# Side-chain swaps in a minibinder against a DUF3775 protein

Target, a DUF3775 domain-containing protein from Rhodobacterales: MKELTIPPDALRLLLEQLRSVEVPVESDDGGNDLRRNELQTEIEGLDRDQQHELVALLWIGRGDYQEVDWDEAKALAEERHVGPTFEYLASHPQAADHIAAGLEEIGHEHLLLDGEY

Starting minibinder, 88 residues: QRWPALTREQARAYERFRLLSLPFERRYREARKALVAAGVSPEERRRVYARLAEEYRRVMLEEFGEELGELHLARAWMMREEGGLAAQ

Here is the predicted structure of the unmutated complex.
């Protein structure tokens, strides 16, 4: 199983937050801006390696790689990290869906379930 | 780069669009993996991807109509440059 260090609860929250900010709605009275600020805070609370995991999952889930290569995707995310991860993720259509698909591709789809405890 | 704000009705329709898109995106990823493993040339792979993207577009326009379907398709990674392959 490929290594993933983002805590599962944090990951589930981030995906919910990404979905909530993806589409601005008219007459939202600044609600989208508030939700974006909350998402930014959550992403910035992750360490660098965890932020790179999110970007790598996005790329894998979009199908950007010829085969699923988790370590290479993470290394590339580190290499290409030039701006805020929040801005990068928030700018991608369906980012939450693609990150979820990336989890499936690397064998971690079970983390999105409200699991046993 | 940011998409325009949607009405509440359009936002509800987007949620349906998103869910309907997931099977097509899975088919794309599975096709890509299979074609790469089989050693299919990049040009032949692109023809397969284009066919999938065209089917995806047809289904979405049929389901949502031209106006709403085009709005959501313009956002979707499958209809953006090479189905998201050029994101660097």
């Amino acid at each position: 199983m490929k290594e993933l260090t983002i805590p599962p609860d944090a990951l589930r929250l981030l995906l919910e937050q990404l979905r909530s900010v993806e589409v601005p709605v008219e007459s939202d009275d600044g609600g989208n801006d508030l939700r974006r600020n909350e998402l930014q805070t959550e992403i910035e609370g992750l360490d660098r390696d965890q932020q790179h995991e999110l970007v790598a999952l996005l790329w894998i889930g979009r199908g950007d790689y010829q085969e699923v290569d988790w370590d290479e995707a993470k290394a590339l995310a580190e290499e290409r990290h030039v701006g805020p991860t929040f801005e990068y993720l928030a700018s991608h259509p369906q980012a939450a869906d693609h990150i979820a698909a990336g989890l499936e591709e690397i064998g971690h789809e079970h983390l999105l379930l409200d699991g046993e405890y | 780069q940011r998409w325009p704000a949607l009405t509440r009705e359009q936002a509800r329709a987007y949620e349906r669009f998103r869910l309907l898109s997931l099977p097509f995106e899975r088919r794309y990823r599975e096709a890509r993996k299979a074609l790469v493993a089989a050693g299919v040339s990049p040009e032949e792979r692109r023809r397969v991807y284009a066919r999938l993207a065209e089917e995806y577009r047809r289904v979405m326009l049929e389901e949502f109509g031209e106006e709403l379907g085009e709005l959501h398709l313009a956002r979707a990674w499958m209809m953006r440059e090479e189905g998201g392959l050029a994101a660097q």

The site includes an acidic helical stretch of the target (D97, E104, E105), its E22 and the following loop from V23 to E26, and the regions around its G63 and Q94. The binder meets these with its long first helix, its N-terminal loop and residues near its C-terminus.

Every structure and outcome here is a prediction, with no binding measurement behind it. Each candidate is built from and compared with the template, the best design so far. All swaps are in the binder, and target residues are labelled as such.

## K33M and V36G

Together, K33M and V36G are predicted to impair binding severely. In helix 1, K33 forms a salt bridge with target E105 and V36 rests against target Q66, whereas neither replacement keeps a steady contact. The binder shifts, and its R29 also loses a bridge to target E105. Lost charge pairing is a plausible cause, though glycine may also weaken the helix. The starting design remains the template.

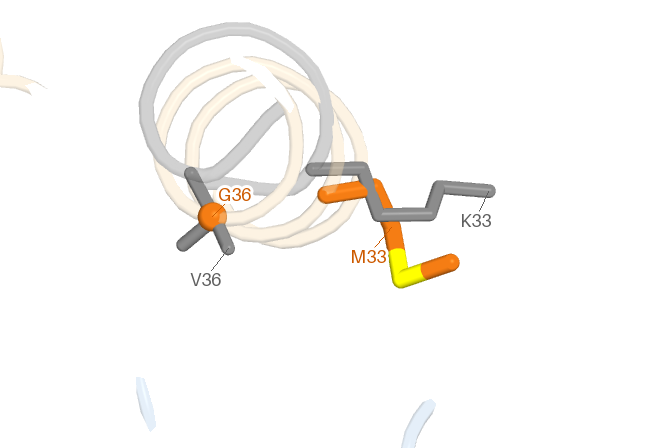
K33M and V36G with the old binder overlaid on the new pose, old side chains gray and new ones orange; target residues, blue in these close-ups, are too distant to appear. These views use one predicted model apiece and draw its polar contacts as dashes; the text counts only contacts that most of the models share.

## S21N and R32Y

With S21N and R32Y, the modelled interface is about as good as before. S21 hydrogen-bonds to target Q94, which asparagine only grazes. R32 hydrogen-bonds to the backbone of target G63, while tyrosine leans on target Q66 instead. New bonds from binder W77 to target R62 and Q94 may offset these and other losses. Neither swap is kept.

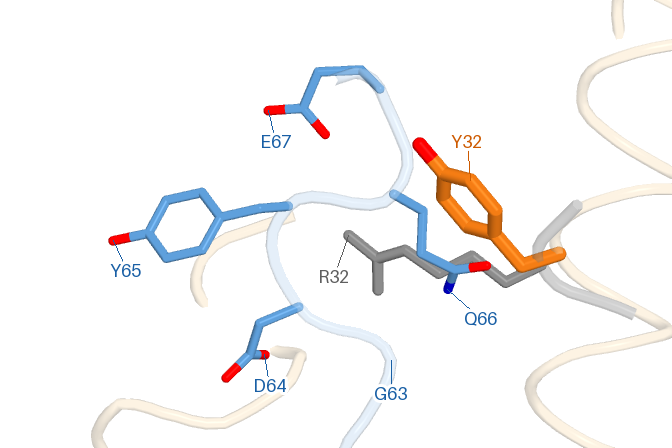
R32Y beside target G63, D64 and Q66.

## R18M, R75Q and L85F

The combination of R18M, R75Q and L85F is expected to reduce affinity sharply. In the template, R18 pairs with target D97, R75 in helix 3 hydrogen-bonds to the backbone of target E22, and the loop residue L85 touches target D64. The candidate has no reliable placement on the target, so its contacts cannot be read or the blame divided. It is dropped.

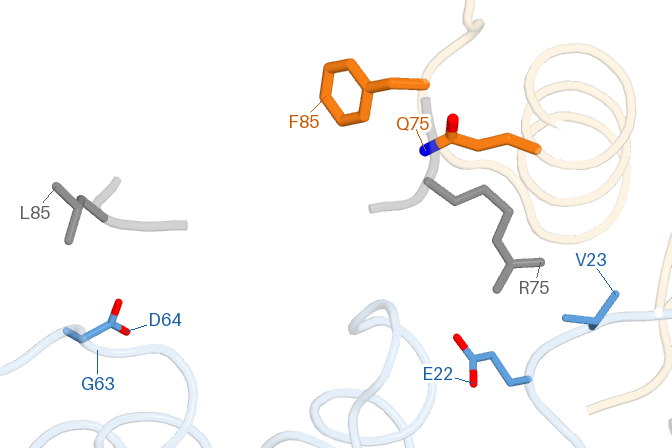
L85F and R75Q overlaid on the template's pose, with target E22, V23, G63 and D64.

## R18S

R18S alone is predicted to destabilize the complex greatly, leaving no dependable bound arrangement. From helix 1, arginine lies against target D97 and forms a salt bridge with it. Serine has neither the reach nor the charge to do so, which suggests that this pairing outweighs any repulsion from nearby target R19. R18 stays.

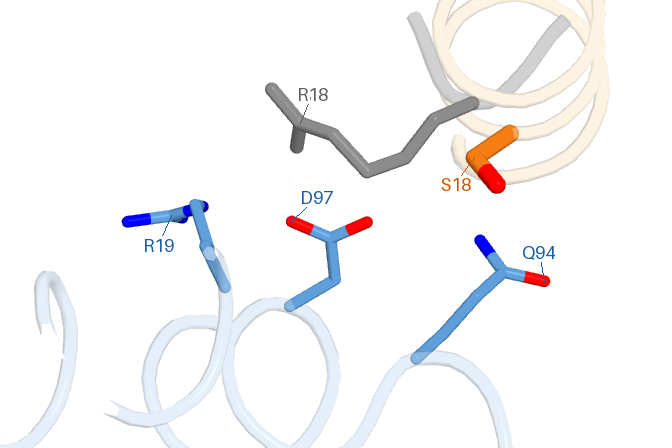
R18S overlaid on the template's pose, near target R19, Q94 and D97.

## A11L

The modelled interface improves with A11L. Alanine, early in helix 1, only brushes target V25, while the longer leucine settles against target V23. Elsewhere, binder W77 gains hydrogen bonds to target R62 and Q94, while binder S21 loses its bond to target Q94 and binder A5 leaves target V25. The benefit could come from the hydrophobic contact or from this wider adjustment. This candidate becomes the template.

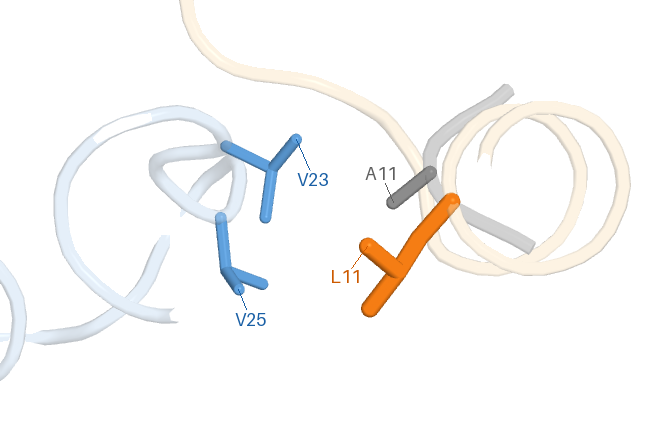
A11L next to target V23 and V25.

## K33E

K33E is predicted to impair binding heavily. The template's lysine lies along target Q66 and pairs with target E105, but with glutamate the binder finds no convincing pose. The charge reversal presumably turns attraction into repulsion, in a place where binder E30 already sits near target E105. Lysine is retained.

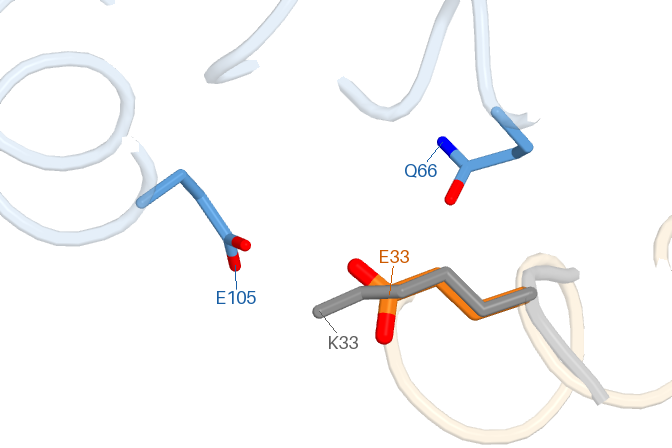
K33E overlaid on the template's pose, with target Q66 and E105.

## R29L, A76L and E82H

The modelled interface deteriorates drastically with R29L, A76L and E82H, and the binder's position becomes uncertain. R29 normally lies over target G61 and G63, hydrogen-bonds to the backbone of the former and bridges to target E105. Leucine can supply neither polar interaction. Since A76 only skims target Q94 and E82 has no steady partner, R29L is the likeliest cause, although it is not tested alone. The template stands.

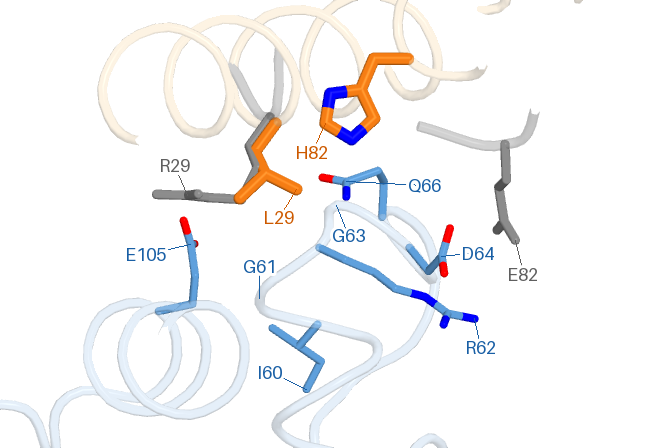
R29L and E82H overlaid on the template's pose, with target G61, G63 and E105 among the residues drawn.

## A5L and R75Q

Pairing A5L with R75Q is expected to reduce affinity. In the N-terminal loop, leucine touches the same target residues as alanine, P24 and E26, so its bulk finds no new partner. Glutamine at 75 gives up arginine's hydrogen bond to the backbone of target E22 and makes only glancing contact with target P93. Binder R2 also moves away from target R36. The lost bond is the more obvious suspect, and both swaps are discarded.

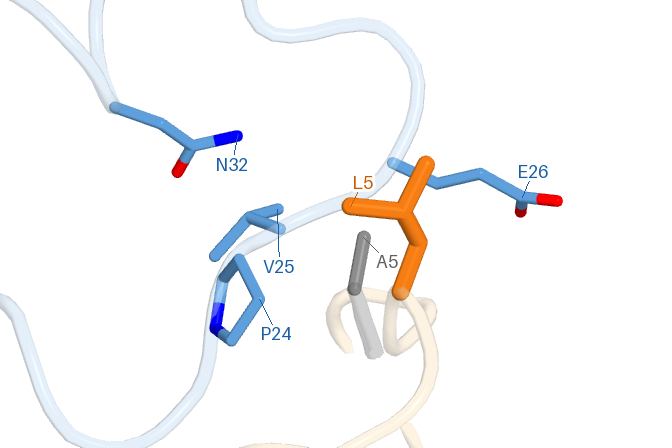
A5L alongside target P24, V25 and E26.

## L11K and E25F

L11K with E25F is predicted to destabilize the complex. Leucine's contact with target V23 disappears, and lysine, a poor match for that nonpolar neighbor, finds no replacement. Midway along helix 1, E25 hydrogen-bonds to target Q94 and H98; phenylalanine touches both without bonding. The pose shifts, and binder W77 loses its bond to target R62. Either swap could be responsible, and neither is adopted.

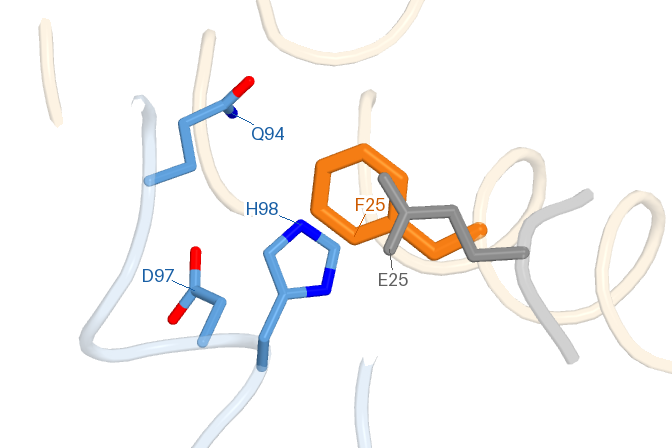
E25F facing target Q94, D97 and H98.

## R32L and A76M

R32L and A76M leave predicted binding essentially unchanged. Leucine trades arginine's backbone bond at target G63 for contact with target Q66, much as tyrosine does. Methionine, in the loop after helix 3, reaches target Q94 more fully than alanine. Meanwhile, binder K33 leaves target Q66 and binder W77 loses its bond to target R62. Gains and losses seem to cancel, and the template is unaltered.

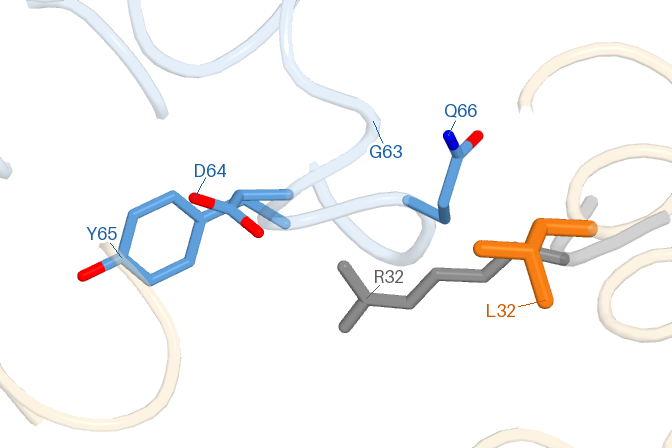
R32L near target G63, D64 and Q66.

## R18Y

A steep drop in affinity is expected from R18Y, which yields no trustworthy docking position. Tyrosine is large and can donate a hydrogen bond, but it cannot reproduce arginine's salt bridge to target D97. Taken with the serine result, this suggests that bulk or polarity alone is insufficient and that the position needs a long, positive side chain. The swap is rejected.

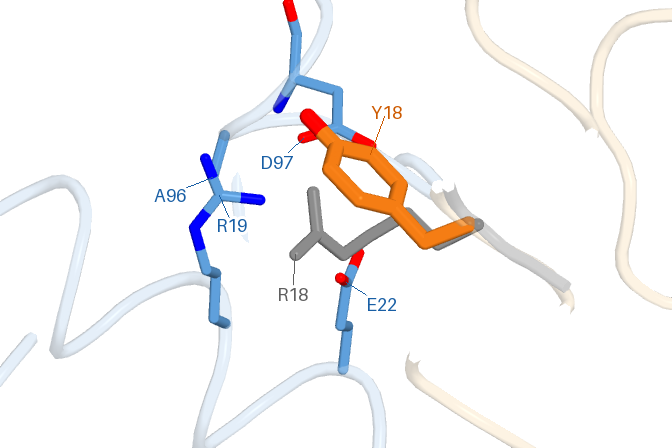
R18Y overlaid on the template's pose, among target R19, E22, A96 and D97.

## R75T

On its own, R75T makes the modelled interface deteriorate. Arginine reaches the backbone of target E22, whereas the short threonine merely grazes target P93. Binder L11 also loses target V23, and binder R2 leaves target R36, although binder F17 gains contact with target Q94. Glutamine loses the same backbone bond, so arginine's reach probably helps seat this end of the binder. R75 is kept.

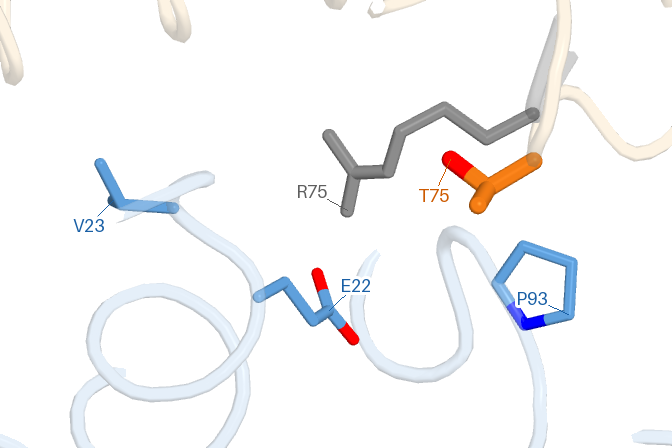
R75T with target E22, V23 and P93.

## R18M, E30Y and R80Q

R18M, E30Y and R80Q are together predicted to destabilize the complex severely, with no credible pose remaining. Replacing E30 removes a negative charge near target E105, which might seem useful, and R80 in helix 4 has no steady contact to lose. Methionine at 18, however, cannot form the salt bridge to target D97. That fits every other replacement of R18 and may mask any effect of the companion swaps. None is carried forward.

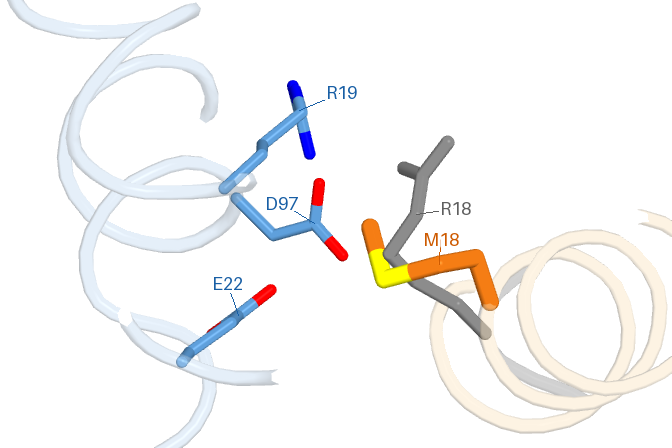
R18M overlaid on the template's pose, near target R19, E22 and D97.

## Y14L and R75Q

Y14L plus R75Q is predicted to impair binding greatly, and the binder can no longer be placed with confidence. Y14 in helix 1 hydrogen-bonds to target E22 and lies against both it and target V23. Leucine lacks the ring and the hydroxyl, so this pair removes the bonds from both Y14 and R75 to target E22. The damage exceeds that of A5L with R75Q, hinting that tyrosine matters in its own right. The template is retained.

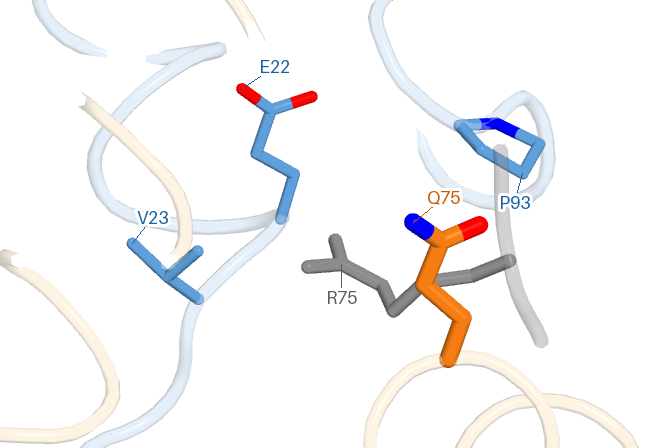
R75Q overlaid on the template's pose, with target E22, V23 and P93.

## E25M and A76S

E25M with A76S is expected to enhance affinity. Glutamate's hydrogen bonds to target Q94 and H98 give way to methionine nestling against target D97 and H98. A flexible, neutral chain may suit this spot by removing a negative charge near target D97 while fitting more easily than phenylalanine. Serine at 76 only brushes target P93 and Q94.

Binder W3 also gains contacts with target P24 and S91 and a hydrogen bond to the backbone of target A90, while binder Y14 eases off target E22 and binder W77 loses its bond to target R62. Neither swap can be credited alone, and both enter the template.

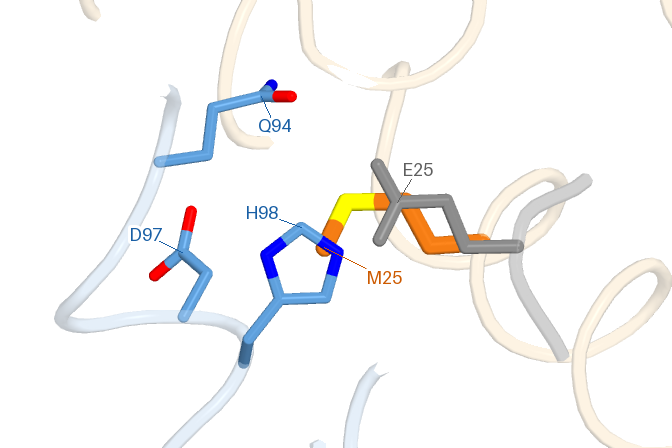
E25M beside target Q94, D97 and H98.

## E66P

E66P makes no appreciable difference to the modelled interface. Neither glutamate nor proline at this helix 3 position has a steady contact with the target. Proline often disrupts helices, but no net cost is apparent here. The template keeps glutamate.

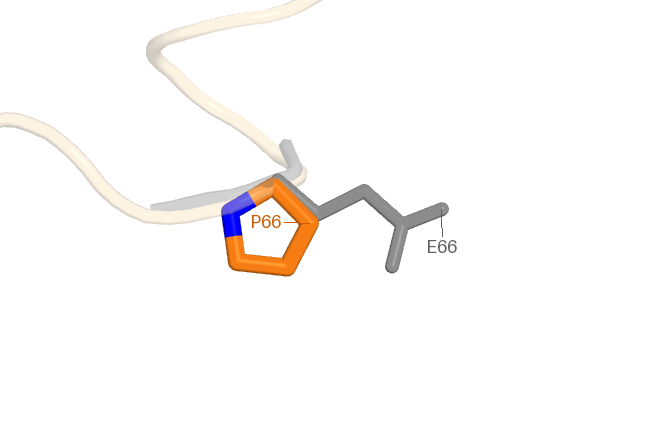
E66P, with no target residue near enough to be drawn.

## L11A, A13S and E43A

The set L11A, A13S and E43A is predicted to stabilize the complex. Restoring alanine at 11 replaces leucine's contact with target V23 with a light touch on target V23 and V25. Position 13 in helix 1 and position 43 in helix 2 have no steady target contact before or after. Binder Y14 again lies against target E22, but the contacts do not clearly explain the gain. Leucine at 11 appears dispensable in this background, and the candidate becomes the template.

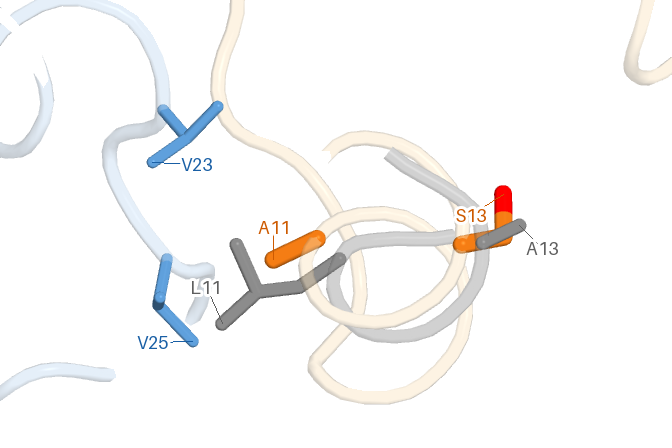
L11A and A13S, shown with target V23 and V25.

## The resulting design

The best design overall carries A13S, E25M, E43A and A76S: QRWPALTREQARSYERFRLLSLPFMRRYREARKALVAAGVSPAERRRVYARLAEEYRRVMLEEFGEELGELHLARSWMMREEGGLAAQ

Its modelled interface is much improved over the start and is predicted with confidence.

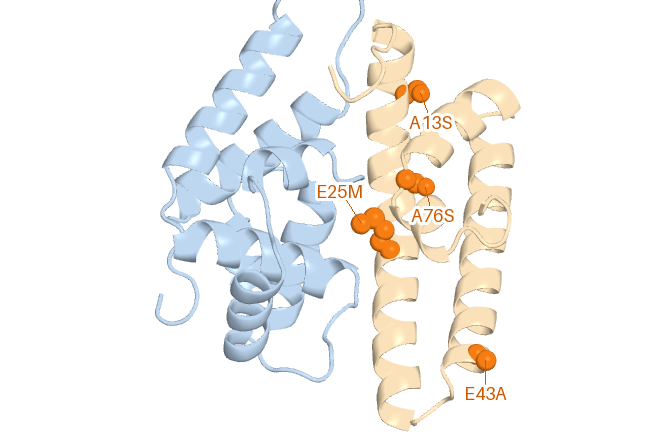
The whole final complex, with the target pale blue, the binder pale orange and side chains that differ from the start as orange spheres.

## What this target wants from a binder

The predictions favor long, positive side chains on helix 1 facing the target's acidic residues. Single swaps give the clearest support for R18 opposite target D97 and K33 opposite target E105. R29, which bridges to target E104 and E105 in the final model, also appears important, though it changes only alongside other residues.

Around target E22, the models favor arginine at 75 to reach the backbone and, less directly, tyrosine at 14 to combine packing with a hydrogen bond. Flexible, neutral methionine at 25, accompanied by serine at 76, suits the surface at target D97 and H98. Binder W3, L6, R26 and W77 also contribute contacts, but their replacement is untested.

Position 11 accepts alanine or leucine depending on the background, and position 32 appears tolerant of tyrosine or leucine. The predictions argue against removing the charge at 18, reversing it at 33, shortening the side chain at 75, or giving up the polar contacts at 14 and 29.